Q: The target is nicotinamide-nucleotide adenylyltransferase from unclassified Candidatus Altiarchaeales.

Target sequence: MTKRGLVVGRFQPFHFGHMKFIEWVANDINYLIIGIGSSQESHTLNNPFSASERRDMIKKSLGTKIRYEIVEIPDVNDDSRWISHVEDICPAFDLVYTNGEKEKRLFSNRGYSVKSTPFFNKKQYSGTEIRNRMIDNRHWMDLVPQGTIDVLESIDGAGRVRRLYESYTYRD

Starting minibinder: MTKREQFAEAVKILRKNGTPENLDKAKDAAEALEGSYEEYEYIDDKLEVAVIFGSKSALDEALEYVDSL

Predicted complex (target, then binder):
Amino acid sequence: MTKRGLVVGRFQPFHFGHMKFIEWVANDINYLIIGIGSSQESHTLNNPFSASERRDMIKKSLGTKIRYEIVEIPDVNDDSRWISHVEDICPAFDLVYTNGEKEKRLFSNRGYSVKSTPFFNKKQYSGTEIRNRMIDNRHWMDLVPQGTIDVLESIDGAGRVRRLYESYTYRD
Amino acid sequence: MTKREQFAEAVKILRKNGTPENLDKAKDAAEALEGSYEEYEYIDDKLEVAVIFGSKSALDEALEYVDSL
Repeated sequence: MTKRGLVVGRFQPFHFGHMKFIEWVANDINYLIIGIGSSQESHTLNNPFSASERRDMIKKSLGTKIRYEIVEIPDVNDDSRWISHVEDICPAFDLVYTNGEKEKRLFSNRGYSVKSTPFFNKKQYSGTEIRNRMIDNRHWMDLVPQGTIDVLESIDGAGRVRRLYESYTYRD
Repeated sequence: MTKREQFAEAVKILRKNGTPENLDKAKDAAEALEGSYEEYEYIDDKLEVAVIFGSKSALDEALEYVDSL
């Protein structure tokens, strides 16, 4: 039987931390479902890229090396409904791969097997660090795969992040 | 001290003195919490907003988020 895994992330943007995680998971399963979380979010400081743009980053970075499909998972603001929401959107899966404490709890309580993965330097490879480097004109391209670079160059992604930062207002 | 308590202490220091050094130490404490990329990035975003914009509420949000995990 094909062993099917689920991973979920925002991928804002898709980076080497995500790619190393996915490559590790791919050695443990036959087929991967990649869920793009907060798929409705775009053009905000913390979620600058659309689900379509994030999908393209993943596709161009993974190619045909791994058997996978991508699903887009909009937010629901209710933990009790989130698992059913994922089940309605995703094809059937057998295992969930996450280091997230909330995800571990929710999926385990639903009866899924949940596996943790090795850590791959979350601070260095965080989407926040990458976006900050774009804001500061610091070098960011060695933190992301070429597929992410190609998409970001085609949309002026670093420019978009800088403009979002310049217009950002936070009120206490 | 637990990892959560170490994080709260780093945030207390950062609240009093928002230097780049104290921000980096708070990020290290956040990384040590052993959560997902998404959990870390949420915290990291709040720490950055707190320092760049002088926001006390962003630090409170980070602490509340960690408590909810």

A: All structures and changes in binding described here are computed predictions rather than measurements.

Q: With the starting binder as the baseline, what do D28P in helix 2 and A58L in helix 4 do together?

A: The predicted effect is strongly negative. In the baseline, D28 forms a salt bridge with target K123, and A58 rests against target Y170. The mutant cannot be placed reliably, so its contacts are unknown. Proline removes the charge and tends to break helices, while leucine may crowd the tyrosine, but neither swap can be blamed alone.

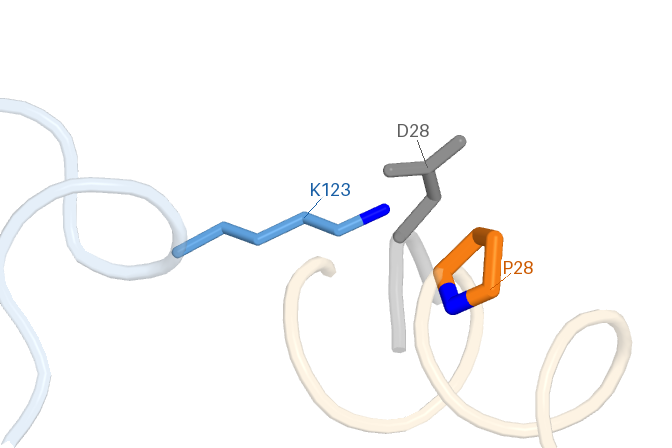
D28P beside target K123, with the old side chain in gray, the new one in orange and the target residue in blue. In every panel, a dashed line is a polar contact in that particular model; only those that persist from model to model count as bonds in the text.

Q: What about E41Y, in helix 3?

A: That has a negative predicted effect. E41 pairs its charge with target R10, touches target S126, and hydrogen-bonds to the target's H15 and G127 backbone. Where tyrosine would sit is uncertain, but a bulky, neutral ring probably cannot replace a carboxylate among these polar partners.

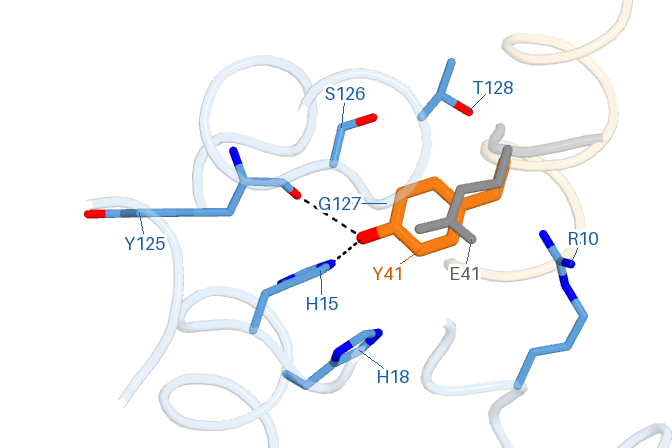
E41Y among target R10, H15, S126 and G127.

Q: And L69E, at the binder's C-terminus?

A: The predicted effect is neutral, so the baseline stays. L69 only grazes target E101 and R105, whereas E69 hydrogen-bonds to the target's K102 backbone and, through its own backbone, to R105. Elsewhere, binder F53 gains contact with target Y165, but binder S36 and E39 lose hydrogen bonds to target N99 and K102. Gains and losses may cancel.

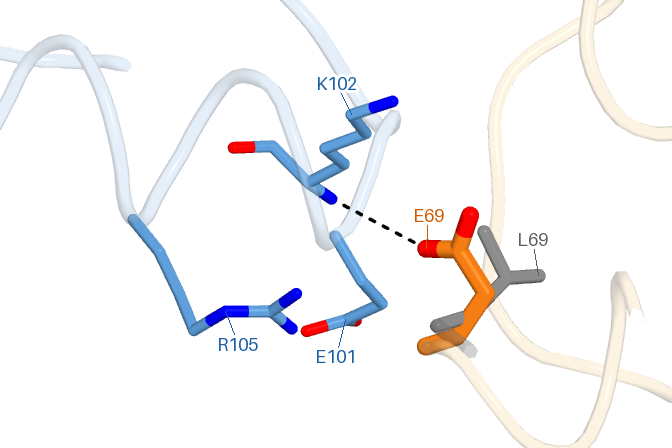
L69E near target E101, K102 and R105.

Q: How does a mutant with E41N and A58W fare?

A: It comes out negative in the prediction, with no dependable pose. Asparagine is shorter than glutamate and cannot keep the salt bridge to target R10. Tryptophan adds considerable bulk where alanine meets target Y170. Either swap could be responsible.

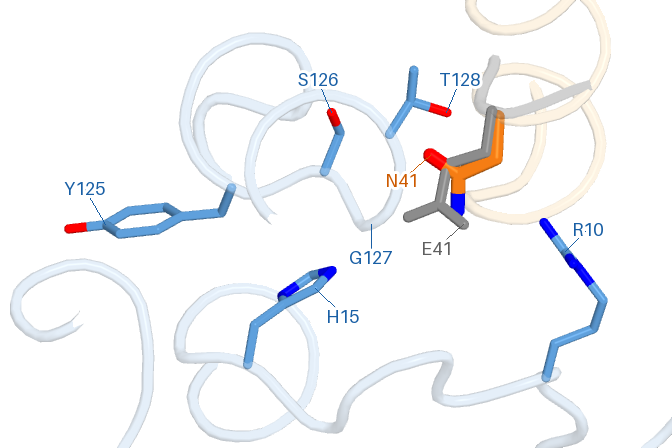
E41N with target R10, H15, S126 and G127.

Q: What happens with Y40R, in helix 3?

A: A large negative effect is predicted. Y40 lies against target K122, K123 and S126. The mutant's placement is unclear, but arginine would remove the aromatic surface and bring positive charge close to the target's lysines, plausibly replacing packing with repulsion.

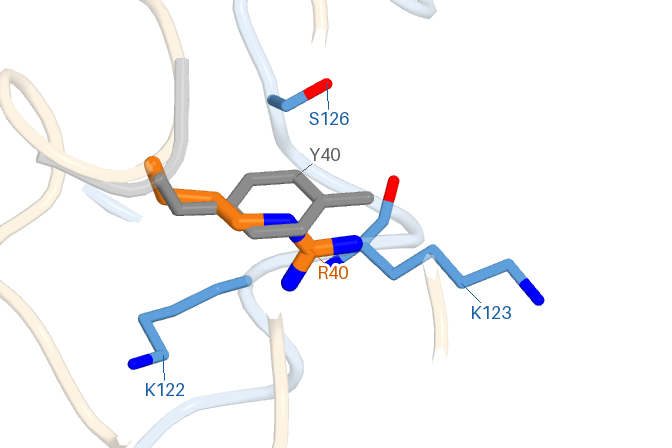
Y40R laid onto the baseline's pose, with target K122, K123 and S126.

Q: And D44H, a turn further along?

A: Its predicted effect is negative. D44 hydrogen-bonds to target S126 and sits against target T128. There is no trustworthy picture of the histidine's contacts, though its ring may be too large for this spot.

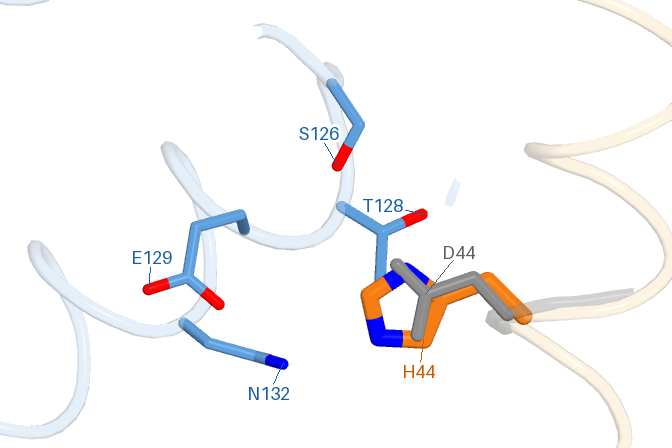
D44H near target S126, T128, E129 and N132.

Q: Suppose G35L, in the loop before helix 3, is paired with E39D, within that helix?

A: The pair is predicted to have a negative effect. The backbone of G35 hydrogen-bonds to target K122, while E39 touches target G100 and bonds to the backbone of target E101 and K102. The new contacts are unresolved. Leucine might restrict the loop, or aspartate might fall short of those backbone partners.

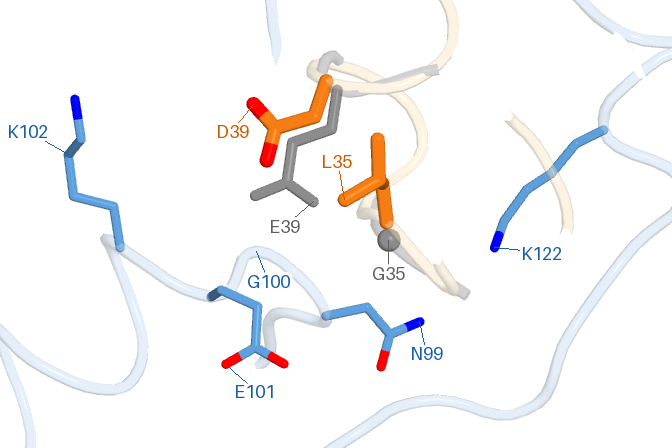
G35L and E39D with target N99, G100, E101, K102 and K122.

Q: What does D24W do in helix 2?

A: The effect is negative in the prediction, and the starting binder remains the baseline. Like D28, D24 forms a salt bridge with target K123. The mutant has no reliable placement, but tryptophan cannot supply that charge pairing, which probably explains the cost.

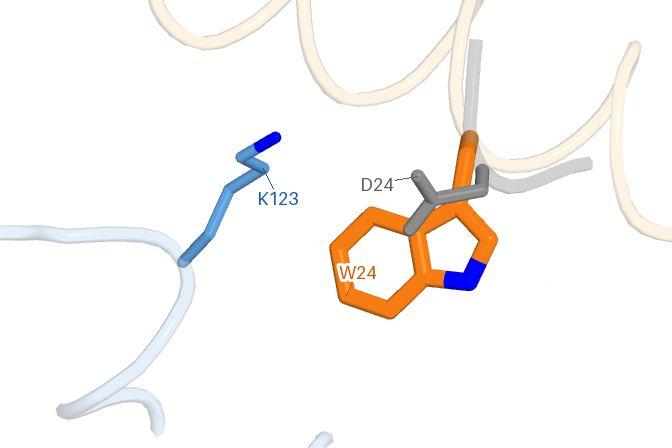
D24W beside target K123.

Q: How about E38D, early in helix 3?

A: The predicted effect is strongly positive, and this mutant becomes the baseline. E38 touches target G9 and R10, forming both a salt bridge with that arginine and a hydrogen bond to its backbone. D38 keeps the arginine contacts but no longer touches the glycine. Binder E34 also gains contact with target E101, while binder E41 loses its bond to target H15. The shorter acid may fit with less strain, though the contacts alone do not explain so large a gain.

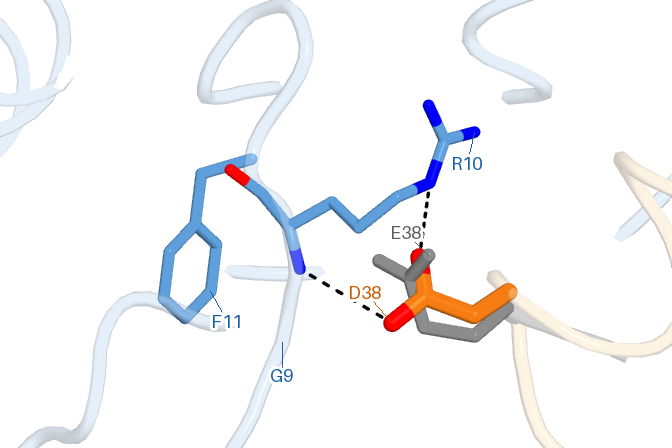
E38D against target G9, R10 and F11.

Q: On that baseline, what comes of E31V in helix 2?

A: A negative predicted effect, so E31 stays. Glutamate lies along target K122 and K123 and hydrogen-bonds to their backbone. Valine keeps only the packing against target K123, and binder L33 loses its backbone bond to target K122. Binder V49 and S57 gain contacts with target Y170, apparently too little to replace the polar anchoring.

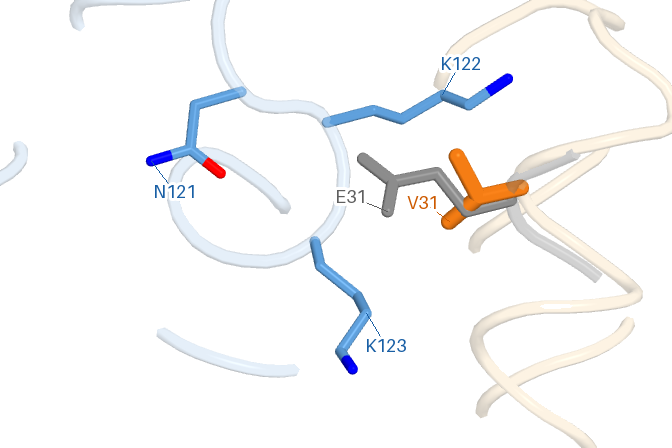
E31V beside target N121, K122 and K123.

Q: What if E39D is combined with E41S?

A: Together they have a strongly negative predicted effect. D39 gives up the glutamate's bonds to the backbone of target E101 and K102 and sits near target E103, a like charge. S41 keeps a backbone bond to target T128 but loses the salt bridge to target R10 and the contacts with target S126 and G127. Both positions seem to need glutamate's reach, although their shares of the loss cannot be separated.

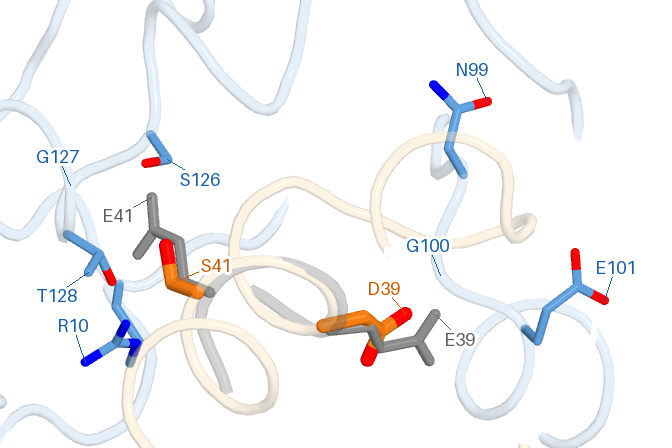
E39D and E41S with target R10, G100, E101, S126, G127 and T128.

Q: And I52N with F53Y, at the far end of helix 3?

A: Here the predicted effect is positive, and both swaps join E38D in the baseline. I52 only brushes target Y165, and N52 has no consistent contact in this mutant. Y53 rests against target Y168 and Y170, as F53 does. Binder D45 loses its hydrogen bond to target T128 and salt bridge to target R131. More polar side chains may suit this end of the helix, but the contacts do not account for the gain.

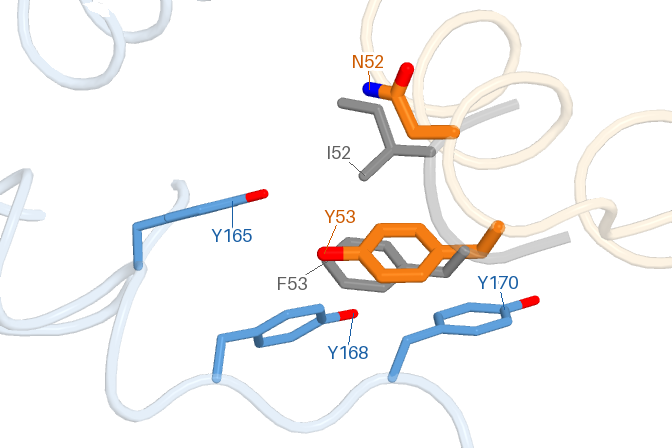
I52N and F53Y near target Y165, Y168 and Y170.

Q: What does D44A do?

A: Its predicted effect is positive, so it is carried forward. Alanine gives up the hydrogen bond to target S126 but still touches target T128. Nearby, binder D38 and D45 gain contact with target G9 and N46, respectively, and binder E41 regains its bond to target H15 while losing some contact with target G127. Given the histidine result, a small side chain here may let the helix settle better.

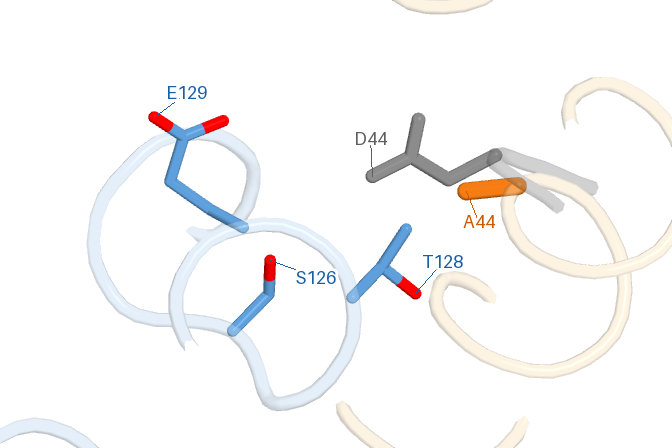
D44A beside target S126, T128 and E129.

Q: How do Y37V and E48N, both in helix 3, turn out?

A: The prediction shows a positive effect, and the baseline takes both. Y37 touches target H15, G17, H18 and K122 and bonds to the backbone of target F120. The smaller V37 nestles against target H15, K122 and S126. N48 keeps the glutamate's hydrogen bond to target N132. Binder S36 and S55 gain hydrogen bonds to target N99 and Y170, while binder D38 loses its salt bridge to target R10. The shorter side chains may improve the seating, but neither earns the credit alone.

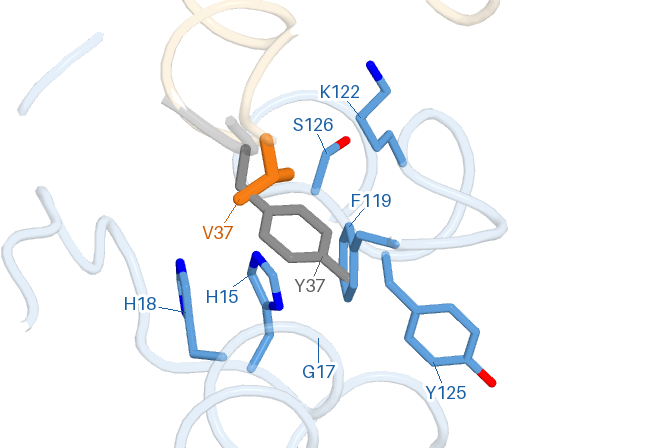
Y37V among target H15, G17, H18, K122 and S126.

Q: What about G35H with A44T?

A: The predicted effect is large and negative, so neither is kept. H35 retains the glycine's backbone bond to target K122 and adds contact with target E101. T44 touches target T128, as alanine does, and adds a hydrogen bond to it. However, binder K27 loses contact with target K123, and binder L33 loses its bond to target K122. Extra bulk at either position may shift the binder enough to outweigh the new contacts.

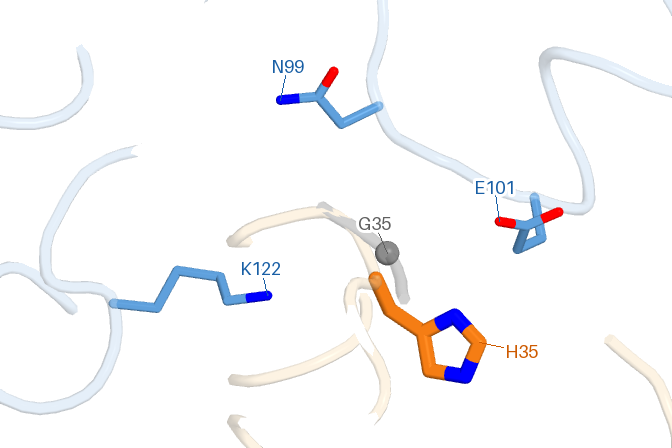
G35H near target N99, E101 and K122.

Q: Which design ranks best overall?

A: The one carrying Y37V, E38D, D44A, E48N, I52N and F53Y. Relative to the start, their combined predicted effect is strongly positive, and the interface is modelled with confidence.

Its sequence: MTKREQFAEAVKILRKNGTPENLDKAKDAAEALEGSVDEYEYIADKLNVAVNYGSKSALDEALEYVDSL

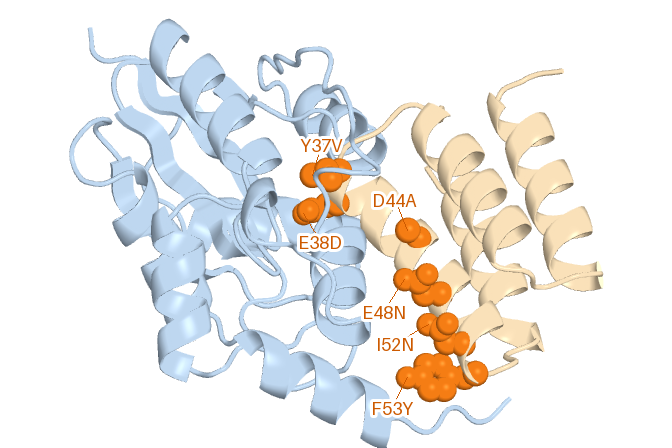
The whole final complex, with the target in pale blue, the binder in pale orange and the side chains that differ from the start as orange spheres.

Q: What does this target want from a binder?

A: The predictions favor acids facing the target's basic residues: binder D24 and D28 at target K123, binder E41 at target R10, and binder D45 at target R10 and R131. Where acids meet the target's backbone, length appears to matter. Aspartate is favored at binder position 38, beside target R10, while glutamate suits position 31 and probably 39.

For packing, they favor aromatic binder Y40 against target K122 and K123, and binder Y53 among target Y165, Y168 and Y170. A small alanine suits binder position 44. Binder V37, N48, N52 and Y53 are supported only as parts of paired swaps.

They disfavor removing the acids at binder positions 24, 31 and 41, or placing arginine at 40 or histidine at 44. Paired swaps also caution, less certainly, against proline at 28 and added bulk at 35 or 58.